Client: How does an antibody grip a site made mostly of loops, where charged, polar and oily side chains mingle with exposed backbone? My target is a type II toxin-antitoxin system PemK/MazF family toxin.

Its sequence is: MTYNNVFTHRKDRIYCQPHFFILNKGNNSGKPLKEPCPNCFVITVKTDEEAENLYWIALSLWKSKLWHQYLIGSVIPFIRLNDFKSTFRNKVISIYKEHNKHLENVEKLNKFEDLKSIYNKNIDAIERIKAAILQYYI

The starting antibody Fv is: VH: QITLKESGPTLVKPTQTLTLTCTFSGFSLSTSGVWVSWIRQPPGKALEWLALIDSKGLTANNPSLKSRLTVTKDTSKNQVVLTMTNMDPVDTATYYCARGLLYKYSEYWGQGTLVTVSS VL: DIQMTQSPSSLSTSVGDRVTITCRASQGDDTAVAWYQQKPGKAPKLLIYEDSKLQSGVASRFSGSGSGTDFTFTISSLQPEDVATYFCQQRNVQTITFGQGTKLEIK

Modelled complex:
Amino acid sequence: MTYNNVFTHRKDRIYCQPHFFILNKGNNSGKPLKEPCPNCFVITVKTDEEAENLYWIALSLWKSKLWHQYLIGSVIPFIRLNDFKSTFRNKVISIYKEHNKHLENVEKLNKFEDLKSIYNKNIDAIERIKAAILQYYI
Amino acid sequence: QITLKESGPTLVKPTQTLTLTCTFSGFSLSTSGVWVSWIRQPPGKALEWLALIDSKGLTANNPSLKSRLTVTKDTSKNQVVLTMTNMDPVDTATYYCARGLLYKYSEYWGQGTLVTVSS
Amino acid sequence: DIQMTQSPSSLSTSVGDRVTITCRASQGDDTAVAWYQQKPGKAPKLLIYEDSKLQSGVASRFSGSGSGTDFTFTISSLQPEDVATYFCQQRNVQTITFGQGTKLEIK
């Protein structure tokens, strides 16, 4: 990954390479996106596989609250392009040293998201049962 | 299955405006990640990319021809239209439309239409 | 502005021979290259994408390789039906660029 693969998205710009976006404004700055928004960076890469790998790295870094320390602005926080570029590049290099471990962690995270989805579904079912019992008192 | 076909005039006089229509079937331009390109090839010469339009209606044009090219779409008619102004004899070429999906290269091509620019 | 320089411009070999065509990008080592076959009077056909990936339905004698700015297309054993012009193509952020083509003939 090179330094000039990350730049500010401009409205109505088309990208011919594999790419994804990074939200750069608000408390969710650093969040990767599949679709552009007015306040985002774009990351372009050579291959679809690289785009997917970097997307998961970006998602993991955002979920770990990494970007919280880089937020500036007193009313609407944001991340500067150069701060994002340098930090993301360094994290990508570090993670690629342990690429197989990253892939294992992504698999584990996906399994936990699946499990969380099942538990939420069960919680919803329990709440429906409780509501049906409580109809007795109406 | 997926087909594309170019239509329009085969003879154009210098300075006139060329309008070519790409009619397609087997896919919708409204599908996320789909895009259509226009590419030309002068007789016996290399392929030259002209422009593209994506599912959102956004376009990109070859910088050397940018001011001469307009690409539009009509999703309900399954059509993409290329307009090229101020035609010159050097613009004589076979014009193709081609379709790609996301960051893939041009997978499906029309048969091409030869456009001759002469007096 | 990135240019693709393709060599040789023409090539004449025998059936069964190994064919090698090269393509050089003028700059950038983060580009992906595709290879197309064009038979006379026909539209181009995609053979190879992302440097080395074989398009579905394409014979295994075709292959691609390369890194940085130098890319190679290979036919391991030339067949009579492989007579065509071959083009490389790259994609960048906002542009699509083709090589000038290599005309392949059989002796």

Consultant: It has to cover the oily groups while finding partners for the polar ones it takes out of water. Every structure and effect discussed here comes from a computed assessment of the interface, not from measurement. Numbering runs sequentially along each chain, and each trial is compared with the template, the best design so far.

Client: What does heavy-chain p.Leu58Asn do in CDR-H2?

Consultant: It is expected to reduce affinity, so the template stays. Leu58 rests against target Asp12 and Ile14, whereas the variant has no reliable predicted pose. A small amide probably makes a poor substitute for leucine beside an isoleucine.

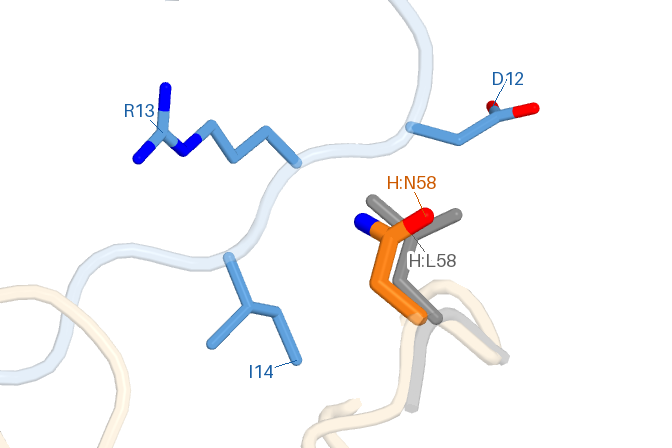
Heavy-chain p.Leu58Asn is laid onto the earlier pose, with the old side chain gray, the new one orange, and target Asp12, Arg13 and Ile14 blue. Dashes in these pictures mark polar contacts in a single prediction; the text counts only contacts that most of the models share.

Client: And heavy-chain p.Trp35Arg, in CDR-H1?

Consultant: Predicted affinity rises, and this becomes the template. Tryptophan has no consistent contact here, while arginine lies against target Ile14 and hydrogen-bonds to the Tyr15 backbone. A long, flexible donor seems well suited to reaching the loop's main chain.

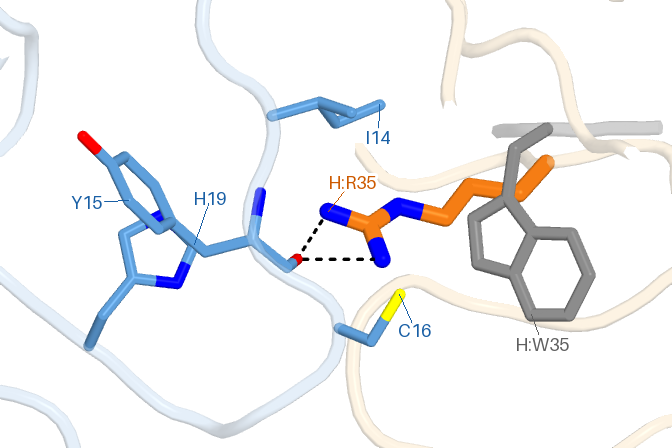
Heavy-chain p.Trp35Arg is shown with target Ile14, Tyr15, Cys16 and His19.

Client: What about light-chain p.Gln94Leu, in CDR-L3?

Consultant: It is predicted to be harmless but brings no gain, and is not kept. Glutamine hydrogen-bonds to target Arg13 and the Ile14 backbone; leucine simply leans on Arg13 and Tyr15. Some heavy-chain contacts shift too, and the added packing may offset the lost bonds.

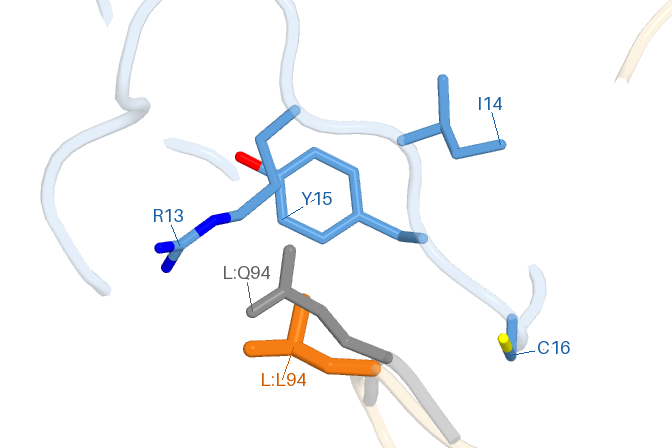
Light-chain p.Gln94Leu is shown with target Arg13 through Cys16.

Client: How does light-chain p.Asp51Ile fare in CDR-L2?

Consultant: Predicted affinity is about the same, so Asp51 stays. Its salt bridge with target Lys46 gives way to a glancing contact. Perhaps that ion pair earns little more than it costs to pull its charges from water.

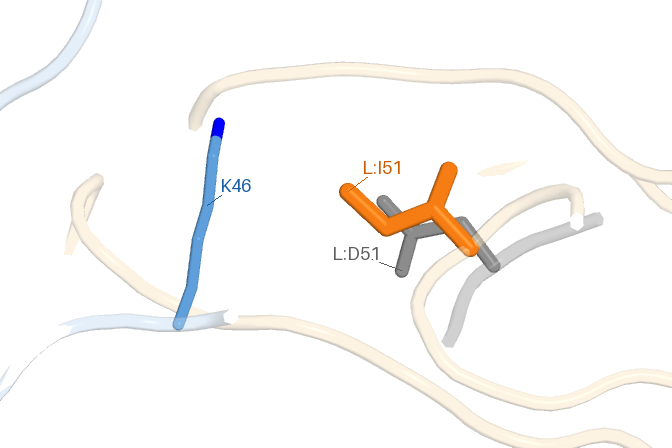
Light-chain p.Asp51Ile appears beside target Lys46.

Client: What happens with light-chain p.Arg91Trp, in CDR-L3?

Consultant: It is predicted to destabilize the complex severely and is dropped. Arg91 sits against target Cys16 and Pro18, with backbone-mediated hydrogen bonds to Cys16 and Gln17. The variant cannot be placed with confidence; a rigid indole plausibly fails to fit where arginine can bend.

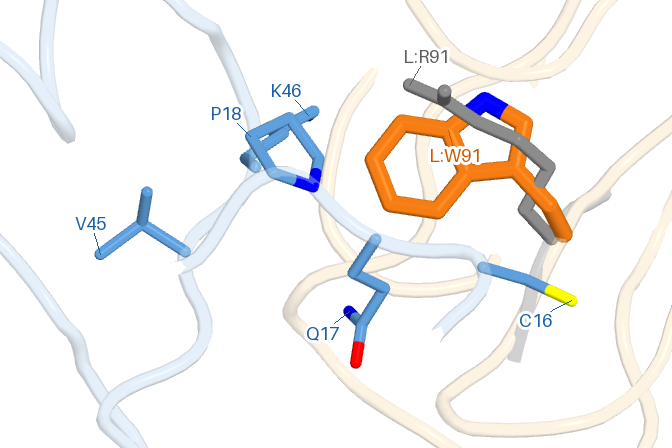
Light-chain p.Arg91Trp is shown with target Cys16, Gln17, Pro18 and Lys46.

Client: Suppose heavy-chain p.Tyr103Leu, in CDR-H3, comes with light-chain p.Val93Met, in CDR-L3?

Consultant: The pair underperforms badly in silico, and neither is kept. Tyr103 contacts target Gln17, Pro18 and Asp48 and bonds to the His19 backbone. Val93 nestles against target Phe7 and Tyr15, pairing its backbone with that of Cys16. No dependable pose emerges, and the blame cannot be assigned to either mutation.

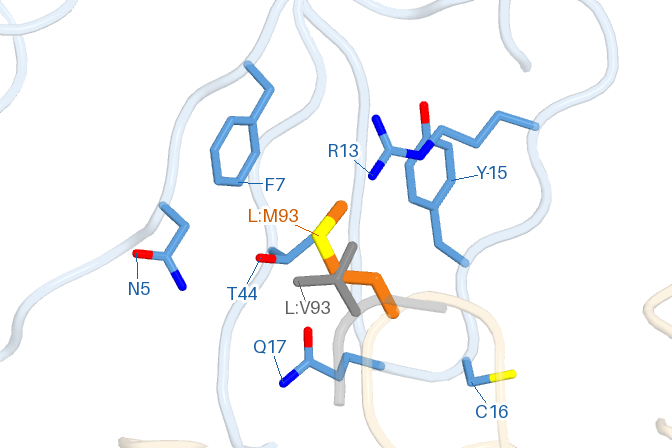
Light-chain p.Val93Met appears with target residues including Phe7, Tyr15 and Cys16.

Client: And light-chain p.Asp30Asn, in CDR-L1?

Consultant: It is expected to enhance affinity and joins the template. Aspartate only grazes the target, while asparagine meets target Val45, bonds to the Thr44 backbone and makes a backbone hydrogen bond with Gln17. Heavy-chain Tyr103 also gains packing against target His19. The likely reason is that an amide can donate to a backbone carbonyl, which a carboxylate cannot.

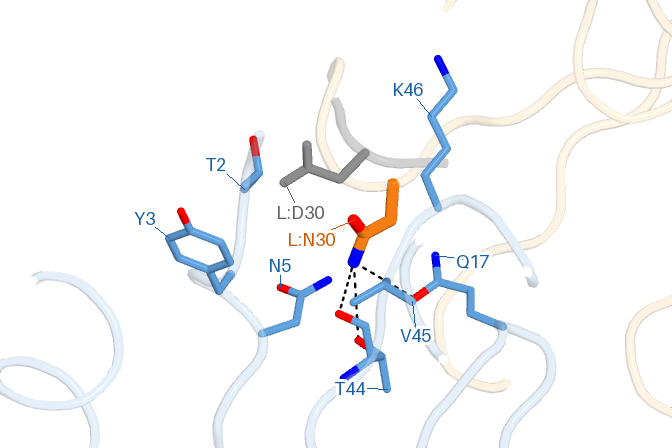
Light-chain p.Asp30Asn appears with target residues including Gln17, Thr44 and Val45.

Client: What does light-chain p.Glu50Tyr do in CDR-L2?

Consultant: Predicted affinity falls, so Glu50 stays. Glutamate touches target Thr47 and bonds to the Asp48 backbone, despite the like charges. Tyrosine keeps the Thr47 contact and bonds to Asp48, but light-chain Asn30 loses target Val45 and light-chain Arg91 loses target Pro18. Those losses may outweigh any relief from repulsion.

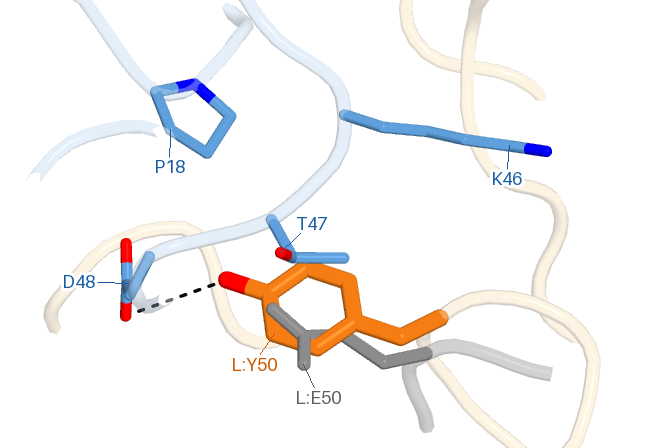
Light-chain p.Glu50Tyr is shown with target Pro18, Lys46, Thr47 and Asp48.

Client: How about light-chain p.Thr31Trp, in CDR-L1?

Consultant: It is predicted to be harmful and is set aside. Threonine merely brushes target Lys46. Tryptophan reaches target Gln17, but neighboring light-chain Asn30 loses its hold on target Thr44 and Val45, apparently a poor exchange.

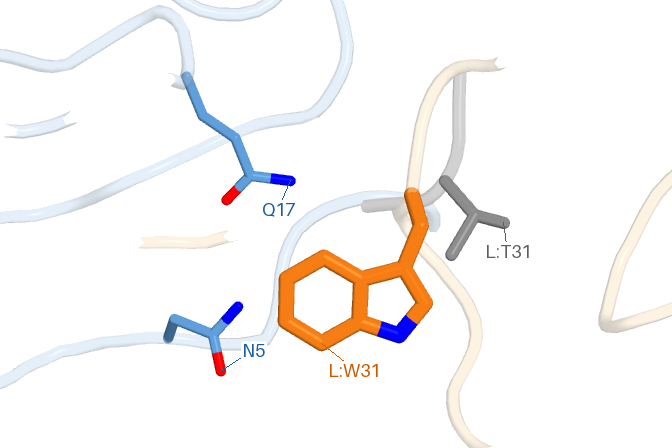
Light-chain p.Thr31Trp appears with target Asn5 and Gln17.

Client: What of heavy-chain p.Leu58Tyr?

Consultant: It underperforms in silico, and leucine stays. Tyrosine keeps target Asp12 but loses Ile14, as does heavy-chain Leu52. Although light-chain Gln94 gains a bond to target Arg13, covering Ile14 seems to matter more.

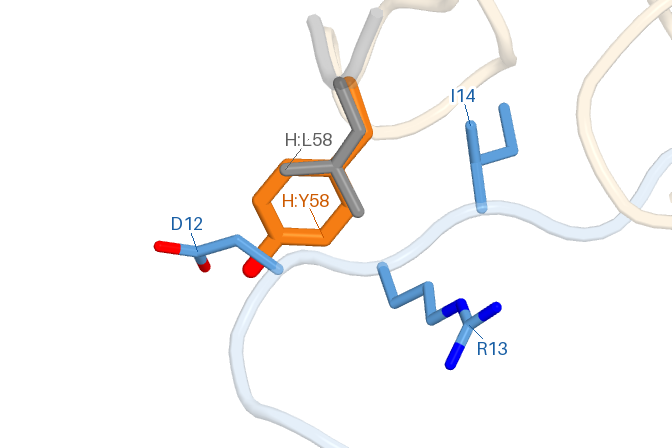
Heavy-chain p.Leu58Tyr is shown with target Asp12, Arg13 and Ile14.

Client: And heavy-chain p.Tyr103Val together with light-chain p.Asn92Trp, in CDR-L3?

Consultant: Predicted affinity hardly moves, and the template stands. Tyrosine covers target Gln17, Pro18 and His19, whereas valine touches Asp48. Heavy-chain Leu102 now covers target Cys16 through Pro18, which may compensate, and light-chain Glu50 no longer has its charge near target Asp48. Light-chain position 92 stays marginal with either side chain.

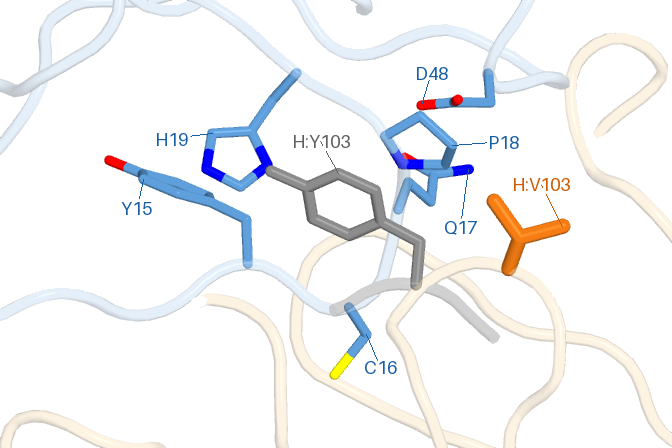
Heavy-chain p.Tyr103Val is shown with target Tyr15 through His19 and Asp48.

Client: What about heavy-chain p.Lys104Ser, in CDR-H3, with light-chain p.Asn92Ser?

Consultant: The pair is predicted to stabilize the complex, and both enter the template. Lys104 has no lasting contact, while Ser104 hydrogen-bonds to the target's Cys16 backbone. Ser92, like asparagine, only skims target Cys16 and Gln17. The new bond is a plausible explanation, but this trial does not separate the mutations.

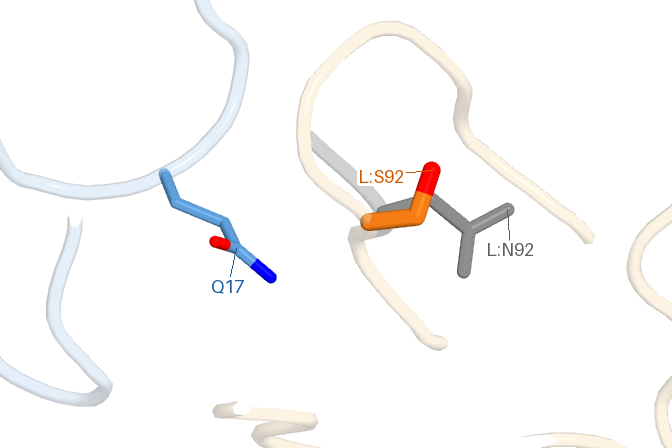
Light-chain p.Asn92Ser appears beside target Gln17.

Client: How does light-chain p.Asp29Asn fare in CDR-L1?

Consultant: It performs about level with the template in silico and is not adopted. Asp29 has a backbone hydrogen bond with target Gln17, and asparagine holds no steady contact. The contacts do not explain why that loss is tolerated.

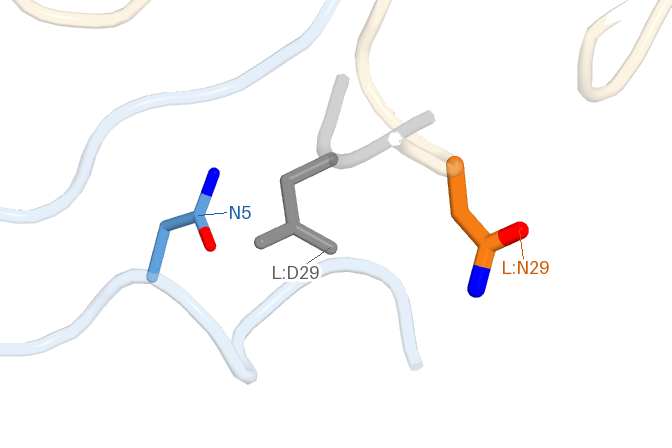
Light-chain p.Asp29Asn is shown with target Asn5.

Client: Suppose light-chain p.Asn30Glu is combined with light-chain p.Arg91Trp?

Consultant: Predicted affinity falls steeply, and both are discarded. In the template, Asn30 contacts target Tyr3, Gln17 and Thr44 through Lys46, while Arg91 spans target Cys16 through Pro18 and bonds to the Lys46 backbone. The variant has no trustworthy pose. Since the tryptophan alone is very damaging in an earlier template, glutamate's share is unknown.

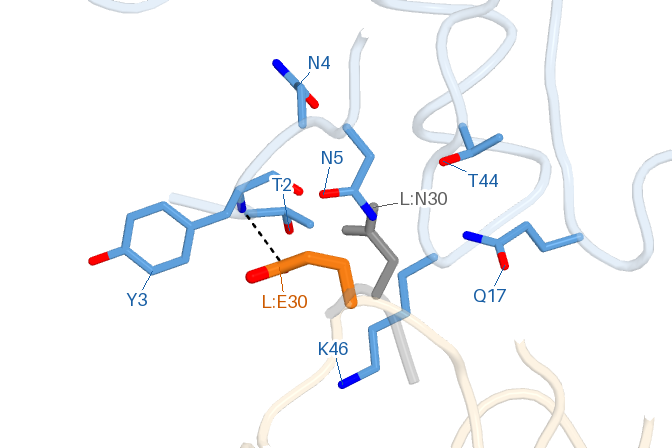
Light-chain p.Asn30Glu appears with target residues including Tyr3, Gln17, Thr44 and Lys46.

Client: What does heavy-chain p.Leu58Asn do on the present template?

Consultant: It is again expected to reduce affinity, so leucine remains. This time asparagine can be placed, and it scarcely reaches target Asp12 and Ile14, where leucine sits snugly. Together with the tyrosine result, that suggests a preference for a medium-sized aliphatic side chain.

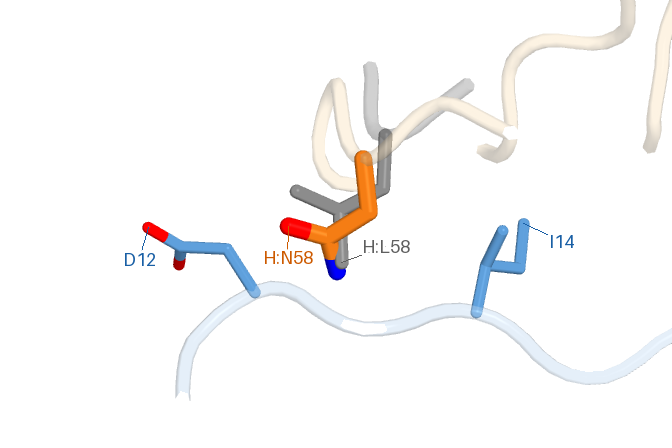
Heavy-chain p.Leu58Asn is shown with target Asp12 and Ile14.

Client: And the reversal, heavy-chain p.Arg35Trp?

Consultant: It is predicted to be harmful, and arginine stays. Tryptophan now touches target Ile14 and Cys16 but lacks arginine's bond to the Tyr15 backbone. Heavy-chain Leu58 also loses target Ile14, and light-chain Arg91 and Ile96 lose target Cys16. In both settings, arginine's backbone bond looks more useful than the ring.

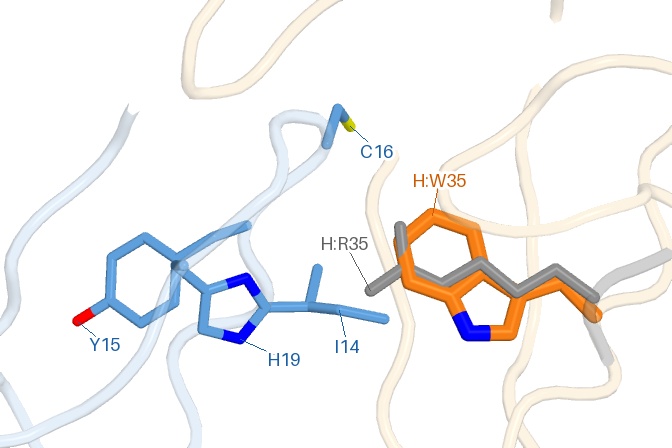
Heavy-chain p.Arg35Trp appears with target Ile14, Tyr15, Cys16 and His19.

Client: What about heavy-chain p.Tyr103Phe with light-chain p.Asn30Tyr?

Consultant: The pair is predicted to destabilize the complex and is not kept. Phe103 retains target Gln17, Pro18 and His19 and adds Asp48. Tyr30 keeps only target Tyr3, giving up Val45, Lys46 and the hydrogen bonds to Gln17 and Thr44. That points toward position 30, though neither mutation is isolated.

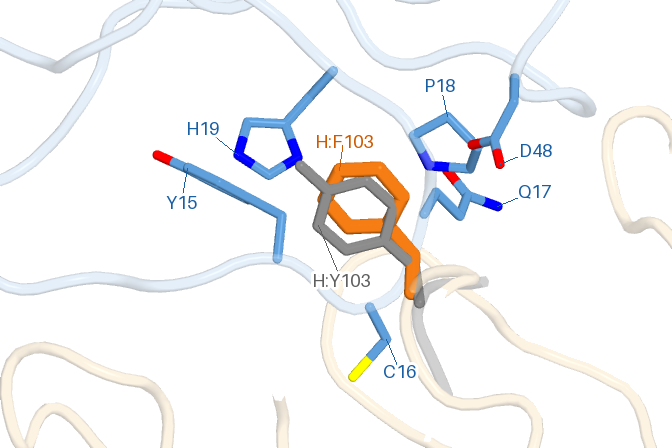
Heavy-chain p.Tyr103Phe is shown with target Tyr15 through His19 and Asp48.

Client: Which design comes out best overall?

Consultant: The one carrying heavy-chain p.Trp35Arg and p.Lys104Ser with light-chain p.Asp30Asn and p.Asn92Ser. It far outperforms the start in silico, although confidence in its predicted interface is moderate.

Its sequence is: VH: QITLKESGPTLVKPTQTLTLTCTFSGFSLSTSGVRVSWIRQPPGKALEWLALIDSKGLTANNPSLKSRLTVTKDTSKNQVVLTMTNMDPVDTATYYCARGLLYSYSEYWGQGTLVTVSS VL: DIQMTQSPSSLSTSVGDRVTITCRASQGDNTAVAWYQQKPGKAPKLLIYEDSKLQSGVASRFSGSGSGTDFTFTISSLQPEDVATYFCQQRSVQTITFGQGTKLEIK

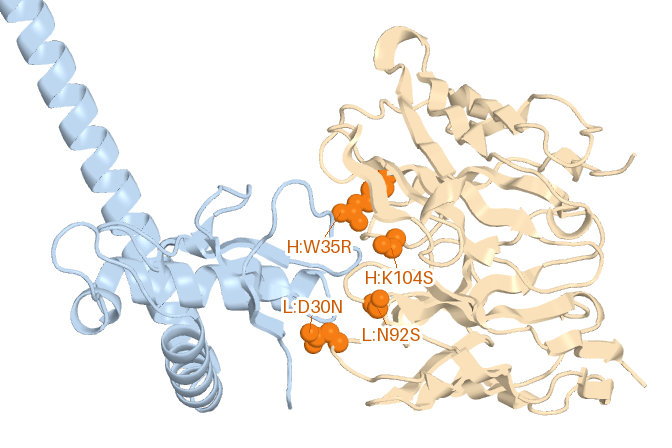
The whole final complex has the target pale blue and the binder pale orange, with side chains that differ from the start as orange spheres.

Client: So what does this target want from a binder?

Consultant: The predictions favor hydrogen bonds to its backbone, especially along target Tyr15 to Gln17 and Thr44 to Asp48. That means a long donor, arginine, at heavy-chain 35 and light-chain 91, and a compact neutral amide at light-chain 30. A small hydroxyl at heavy-chain 104 fits the pattern, though its support comes only in combination with light-chain Ser92.

They also favor well-fitted packing around those bonds. Leucine at heavy-chain 58 covers target Ile14 better than asparagine or tyrosine does. Light-chain Val93 lies against target Tyr15, and heavy-chain Tyr103 covers target Gln17 through His19, but neither is varied alone, and one paired change tolerates losing that ring.

Charge appears to be a weaker guide. The salt bridge from light-chain Asp51 seems dispensable, while light-chain Glu50 is preferred to tyrosine despite its acidic neighbor on the target. Light-chain 29 and 94 also accept the substitutions tried.

The predictions mainly discourage adding large aromatic rings at heavy-chain 35 and 58 and at light-chain 31, 50 and especially 91, and probably at light-chain 30 too. Where such a ring makes a contact of its own, it often costs a backbone hydrogen bond or a neighbor's packing.